The binder covers a patch of phosphopantetheine adenylyltransferase from Clostridia where a helix bearing aromatic and charged side chains runs beside strand ends and polar loops. All structures and outcomes here are computed predictions, and none comes from an experiment.

Target sequence: MKVILPGSYDPITLGHLELIKRASSLYDEVFVTIFINPEKNYRFSLADRVKMISLATEELPNVVVDSSDGYVVDYMREKGIDKIIKGYRNAVDLEYERRQASFNLERGGYETELWRADDAFKDVSSTKARGYIASGENLEEILPEKVISFLNNH

Starting binder, a three-helix miniprotein of 66 residues: QLSPEEEEALARRGLASYDRFQELYRASGGRATPALRAFYRRFLREFGDLMQFLTYQMYQILKQSQ

Predicted starting complex, target first:
């Protein structure tokens, strides 16, 4: 069974990595795919985001890093992906993720499995990561080690 | 820089705004009207960082609608 963890990954965080590792242990192939909105101003370039995910997951042999600019469900059909996995940290996240899940089910017939984030990462987000990166403080609390090394080298 | 309470309040406003977008889109007969495009651009500006994937869904809807 092939699964996808879609996101913007601007950047990948320890919260994302925990879910990716969990999926990697359970499924045959795990797609970590960036979906690109050309009208959004991202903090990191697509190339840098792909590189950071690749570095963070380089020891997971069944993880495929990719990008797309179409509907998630159309990408899944093209790649033969069976299911969407999304994390949630709290009740508000769950409401958010249910809207995404309903859209993808209605448009493409694909189910979403919603995973509760480990309590250790309930306050982790890419938004907070971008703030920590700007301040230079506490990066190890929110980012994978190899991502921190990447950022230190520019 | 937002407190947990401020983040939750912002997220609730964003969810309500997303639901309003869907309502207006349905009422338009599935057309990407200038009003819907303006709505999306305000949403992107205000909630795009917090709600990246709902924003992406709105973008895709408008991209494929005429």
């Amino acid at each position: 069974m092939k699964v996808i963890l879609p996101g913007s990954y601007d950047p990948i965080t320890l919260g994302h990595l925990e879910l990716i590792k969990r999926a990697s242990s359970l499924y045959d192939e795990v797609f970590v795919t960036i979906f690109i909105n050309p009208e959004k101003n991202y903090r990191f370039s697509l190339a840098d985001r792909v590189k950071m995910i690749s570095l963070a997951t380089e020891e997971l042999p069944n993880v495929v890093v990719d990008s797309s600019d179409g509907y998630v469900v159309d990408y899944m059909r093209e790649k033969g992906i069976d299911k969407i996995i999304k994390g949630y940290r709290n009740a508000v996240d769950l409401e958010y993720e249910r809207r995404q899940a309903s859209f993808n089910l209605e448009r493409g017939g694909y189910e979403t499995e919603l995973w509760r984030a480990d309590d250790a990462f309930k306050d982790v987000s890419s938004t907070k990561a971008r703030g920590y990166i700007a301040s230079g403080e506490n990066l190890e609390e929110i980012l994978p080690e190899k991502v921190i090394s990447f950022l230190n080298n520019h | 820089q937002l407190s947990p309470e401020e983040e939750e309040a912002l997220a609730r406003r964003g969810l309500a705004s997303y639901d309003r977008f869907q309502e207006l889109y349905r009422a338009s007969g599935g057309r990407a009207t200038p009003a819907l495009r303006a709505f999306y651009r305000r949403f992107l500006r205000e909630f795009g960082d917090l709600m990246q994937f709902l924003t992406y869904q709105m973008y895709q809807i408008l991209k494929q609608s005429q």

Each mutant is compared with the parent sequence, the best design up to that point, which stays in place unless a substitution is said to be carried forward.

Q60A, in the binder's third helix, is predicted to make it less sticky toward the target. The glutamine hydrogen-bonds with the target's D69 backbone and with Y71, and rests against G70. Alanine only touches Y71, so the missing polar reach probably explains the loss.

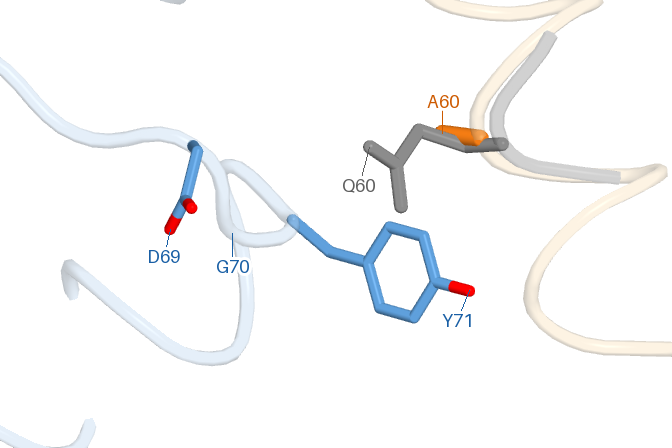
Q60A beside target D69, G70 and Y71, with the old side chain gray, the new one orange and target residues blue, as in all close-ups. The close-ups each come from a single predicted structure, whose polar contacts are dashed; the text counts only contacts that most of the models share.

For predicted binding, Y40F in the second helix is detrimental. The tyrosine hydrogen-bonds to target N37 and E39, whereas phenylalanine hardly reaches them. The two differ only by a hydroxyl, which this polar loop appears to value.

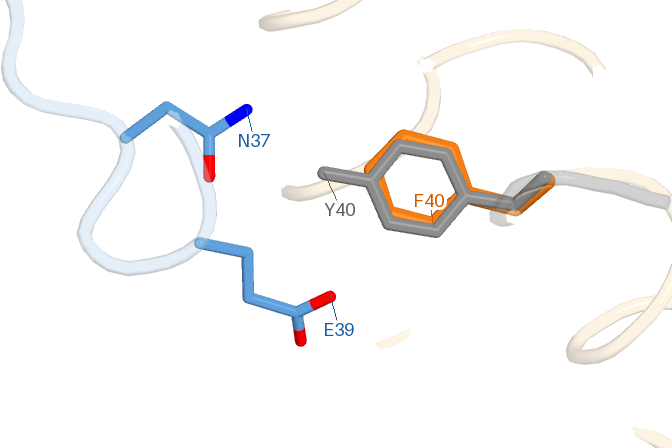
Y40F with target N37 and E39.

With L15Y in the first helix, the complex is likely much looser. Leucine nestles among target E95, Y96 and R99. Tyrosine keeps Y96 but shifts toward V92 and D93, hydrogen-bonding to the latter, while binder Y18, F53 and Q57 each lose contact with part of that target helix. The ring may be too bulky for the helices to sit together.

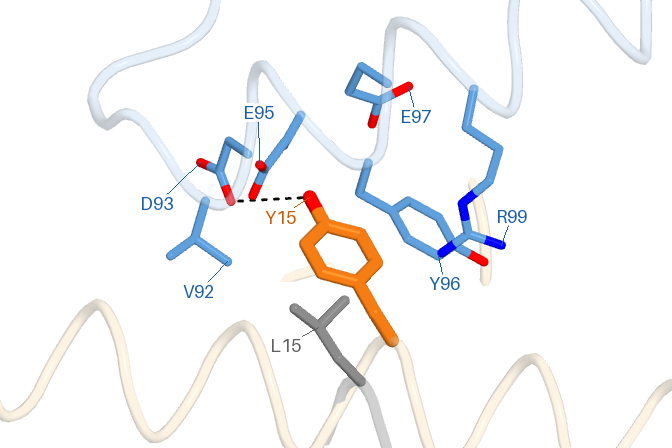
L15Y with target V92, D93, E95, Y96 and R99.

If D19R+Q64R is made, binding is likely to be far poorer, and the mutant cannot be placed reliably. In the parent, D19 of the first helix forms a salt bridge with target R99, and Q64 of the third lies against target Y71. Reversing the charge beside R99 could cause repulsion, but neither substitution is tested alone.

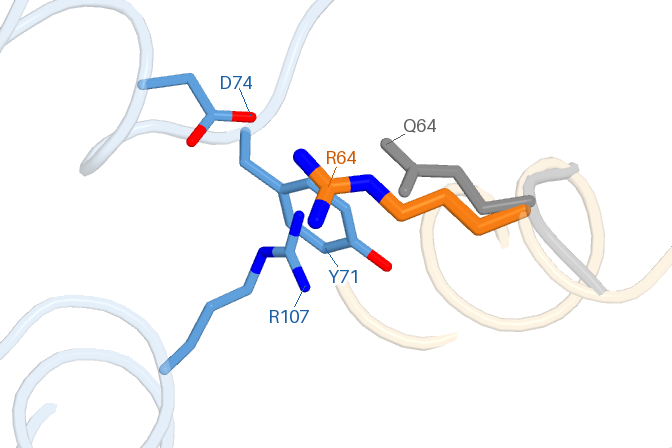
Q64R, laid onto the parent's pose, with target Y71, D74 and R107.

Q57I, in the third helix, leaves the binder's predicted hold tighter. Glutamine meets target F103, while isoleucine meets both F103 and Q100. A branched hydrocarbon plausibly suits this aromatic neighbour better than an amide does. Q57I is carried forward.

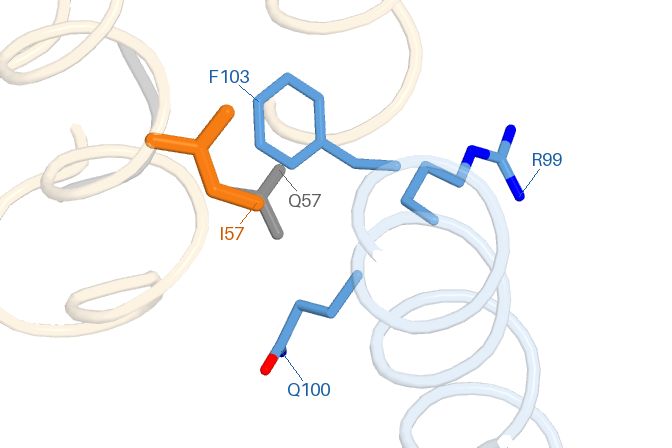
Q57I with target R99, Q100 and F103.

Y18E, in the first helix, renders the binder much less sticky in the model, with no dependable placement on the target. The tyrosine lies against target R99. Glutamate might seem a natural partner for arginine, but the result suggests that the ring's broad surface matters more than an opposite charge.

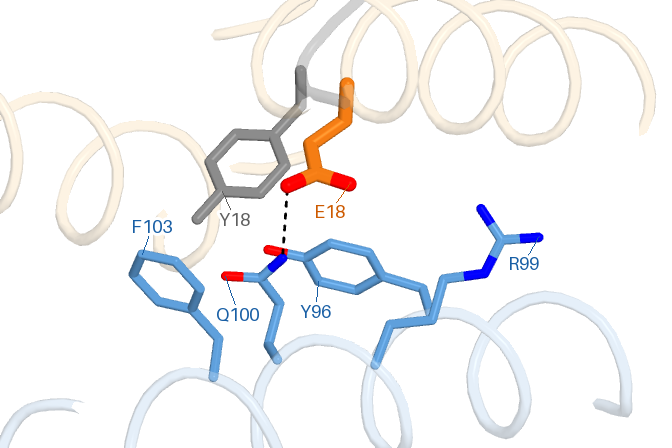
Y18E with target Y96, R99, Q100 and F103.

As far as computed binding goes, Q60E+I61V is strongly detrimental. Glutamate still touches target Y71 but loses the glutamine's hydrogen bonds to D69 and Y71. Valine keeps the isoleucine's contact with target F103 but not its backbone-mediated bond to Y71. A carboxylate cannot donate to a backbone carbonyl, which casts suspicion on Q60E, though this mutant cannot separate the two.

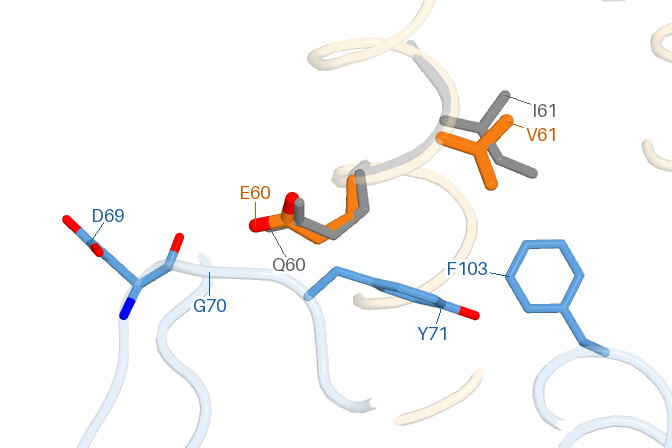
Q60E+I61V with target D69, G70, Y71 and F103.

The complex bearing Y56E, in the third helix, is likely far looser than the parent's. Tyrosine fits against target F35, I36, N37 and G70 and hydrogen-bonds to the G70 backbone. Glutamate retains only N37, apparently too small and too charged for this partly hydrophobic niche.

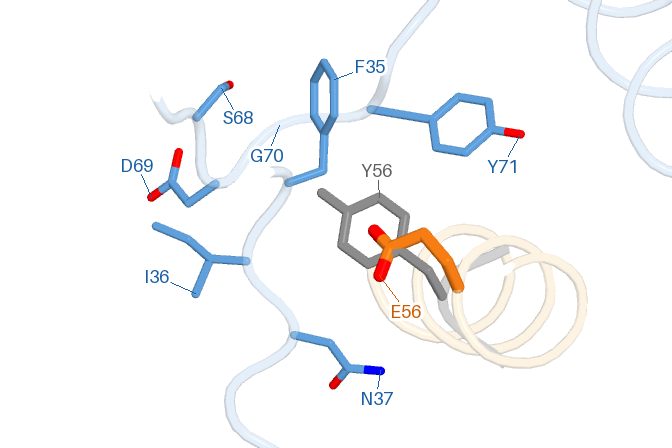
Y56E with target F35, I36, N37, D69 and G70.

If Y56E+I57M is made, binding is expected to be much poorer. Glutamate finds a hydrogen bond to target Y42, and methionine adds target R99 to the isoleucine's Q100 and F103, but the tyrosine's contacts with F35, I36 and G70 are again gone. Y56E alone could account for this, so the effect of I57M stays unknown.

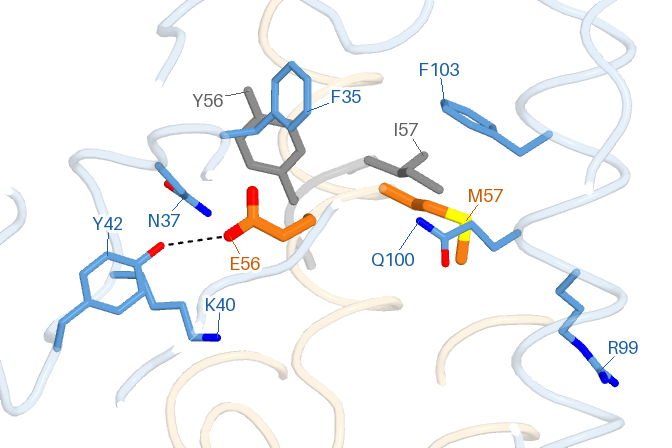
Y56E+I57M with target F35, N37, Y42, R99, Q100 and F103.

F53Y+I61E, both in the third helix, leaves the modelled hold far looser and the binder's position uncertain. In the parent, F53 reaches in to target P6, G7, F35 and Q100, and I61 lies on target F103. Each substitution brings polarity to a largely nonpolar contact, and either could be responsible.

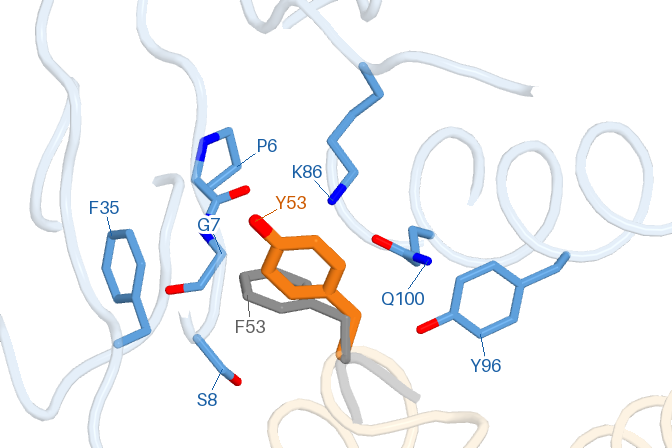
F53Y, laid onto the parent's pose, with target P6, G7, F35, Y96 and Q100.

L54D, early in the third helix, is predicted to make the binder less sticky. Leucine covers target Y96 and R99, whereas aspartate only grazes Q100, and the salt bridge from binder R12 to target E95 disappears. Nonpolar bulk seems more useful here than an acid near the arginine.

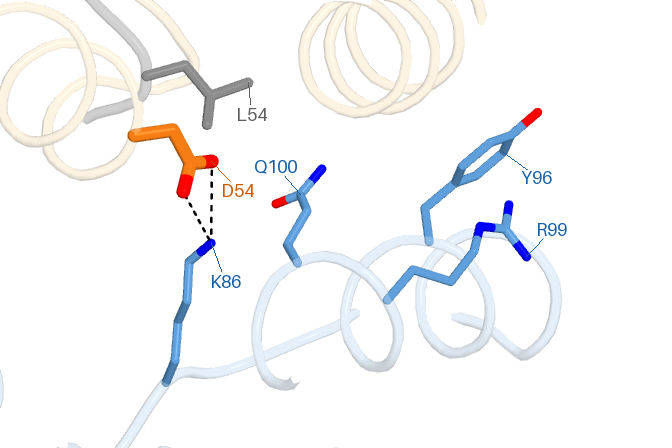
L54D with target Y96, R99 and Q100.

For expected binding, Q60D is severely detrimental. Aspartate gains a salt bridge with target R107 and still touches Y71, yet gives up the hydrogen bonds to D69 and Y71. Every replacement tried at binder position 60 loses these bonds, which suggests that the glutamine's length and amide are both useful.

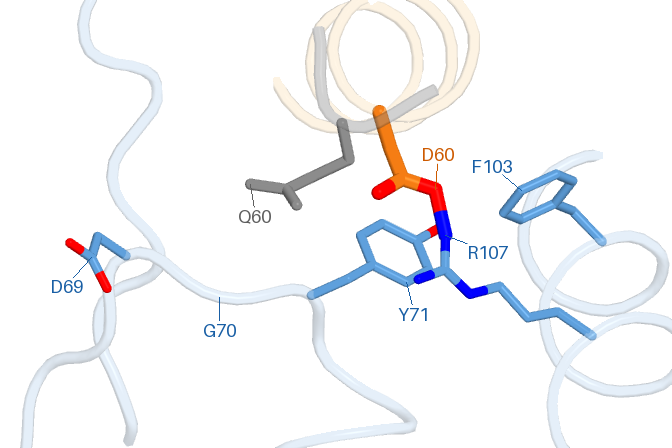
Q60D with target D69, G70, Y71 and R107.

The complex bearing Q22M+M51L is likely tighter. In the first helix, methionine settles against target F103, which glutamine scarcely reached, and a salt bridge appears between binder R26 and target E106. In the loop before the third helix, leucine takes over the methionine's contact with target Y96. Better cover of F103 is a plausible cause, but neither substitution is isolated. Both are carried forward.

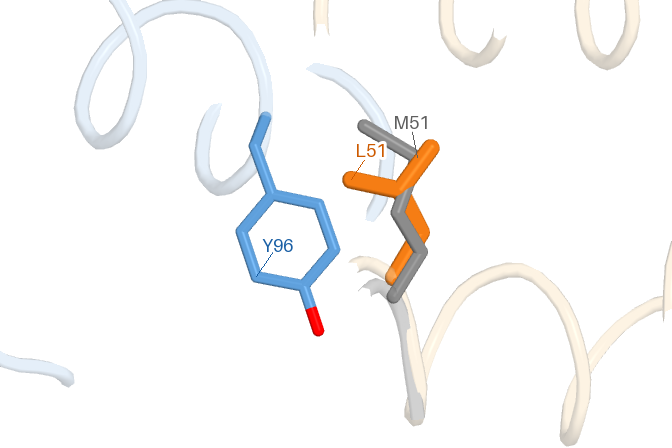
M51L with target Y96.

If I61V is made alone, binding is likely to be comparable. Both side chains touch target F103, so the extra carbon seems dispensable. Although the parent has since changed, this points to Q60E as the main liability in Q60E+I61V.

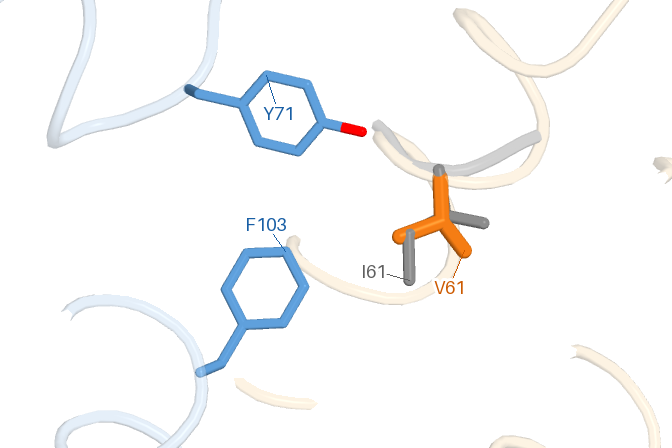
I61V with target Y71 and F103.

L54Q leaves the predicted hold looser. Glutamine touches target Y96 and hydrogen-bonds to its backbone, but loses R99, while neighbouring binder F53 loses contact with target F35 and its own bond to Y96. As with aspartate, a polar side chain seems a poor exchange for leucine's packing.

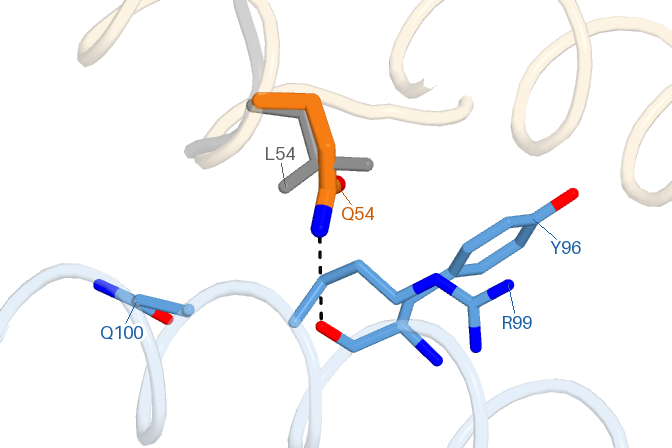
L54Q with target Y96, R99 and Q100.

Y59H, in the third helix, renders the binder far less sticky in the prediction. Tyrosine spans target N37, P38 and E39. The smaller histidine misses E39, and binder Y40 also loses its hydrogen bond to that residue. Full cover of this loop may be what counts, as new hydrogen bonds elsewhere do not compensate.

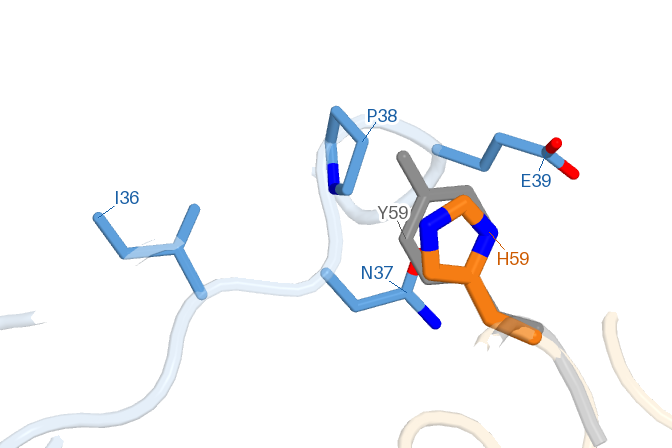
Y59H with target I36, N37, P38 and E39.

As far as modelled binding goes, L51F is detrimental. Either side chain meets target Y96. The salt bridge from binder D49 to target K40 is lost, but other contacts form, so the contacts give no clear explanation.

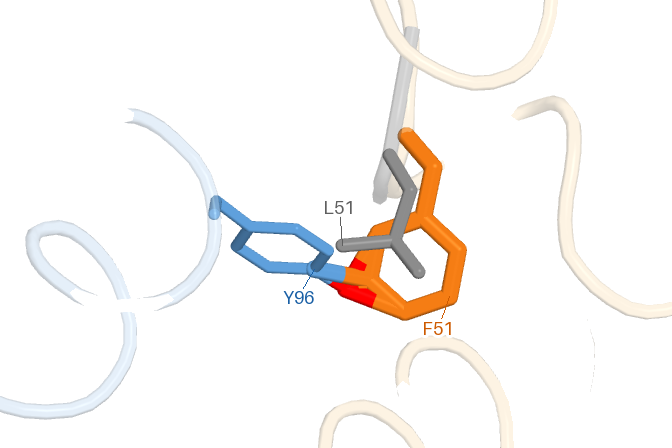
L51F with target Y96.

With F53M, the complex is likely tighter than with the parent sequence. Methionine keeps target G7, F35 and Q100 and the backbone-mediated bond to Y96 while releasing P6, and binder R12 gains contact with target V92. A flexible side chain may fit this recess more easily, though the contacts alone do not show why. F53M is carried forward.

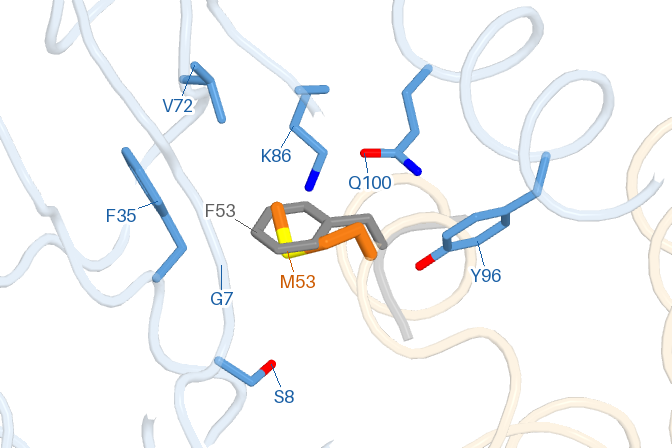
F53M with target G7, F35, Y96 and Q100.

The best design overall carries Q22M+M51L+F53M+Q57I. It is predicted to bind far better than the starting binder, with a confidently modelled interface.

Final sequence: QLSPEEEEALARRGLASYDRFMELYRASGGRATPALRAFYRRFLREFGDLLQMLTYIMYQILKQSQ

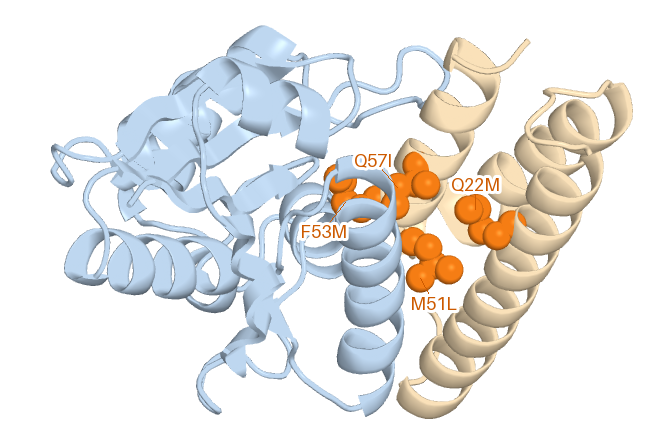
The whole final complex, with the target pale blue, the binder pale orange and side chains that differ from the start as orange spheres.

The predictions favor nonpolar cover along the target helix that runs through Y96, R99, Q100 and F103. On the binder, that means leucine at 15 and 54, tyrosine at 18, isoleucine at 57, and isoleucine or valine at 61, with methionine at 22 and leucine at 51 supported as a pair. Methionine is preferred to phenylalanine at 53, facing target G7 and F35. Binder D19 is worth keeping opposite target R99, although it was never changed alone.

Along the target's loops, the predictions favor long or aromatic side chains with suitable polar groups: binder Y40 and Y59 at target N37 to E39, binder Y56 between target F35 and G70, and binder Q60 at target D69 to Y71. They disfavor acids at binder positions 18, 54, 56 and 60, even where a new salt bridge forms, as well as the larger rings tried at 15 and 51, glutamine at 54, and trimming the side chains at 40, 59 or 60.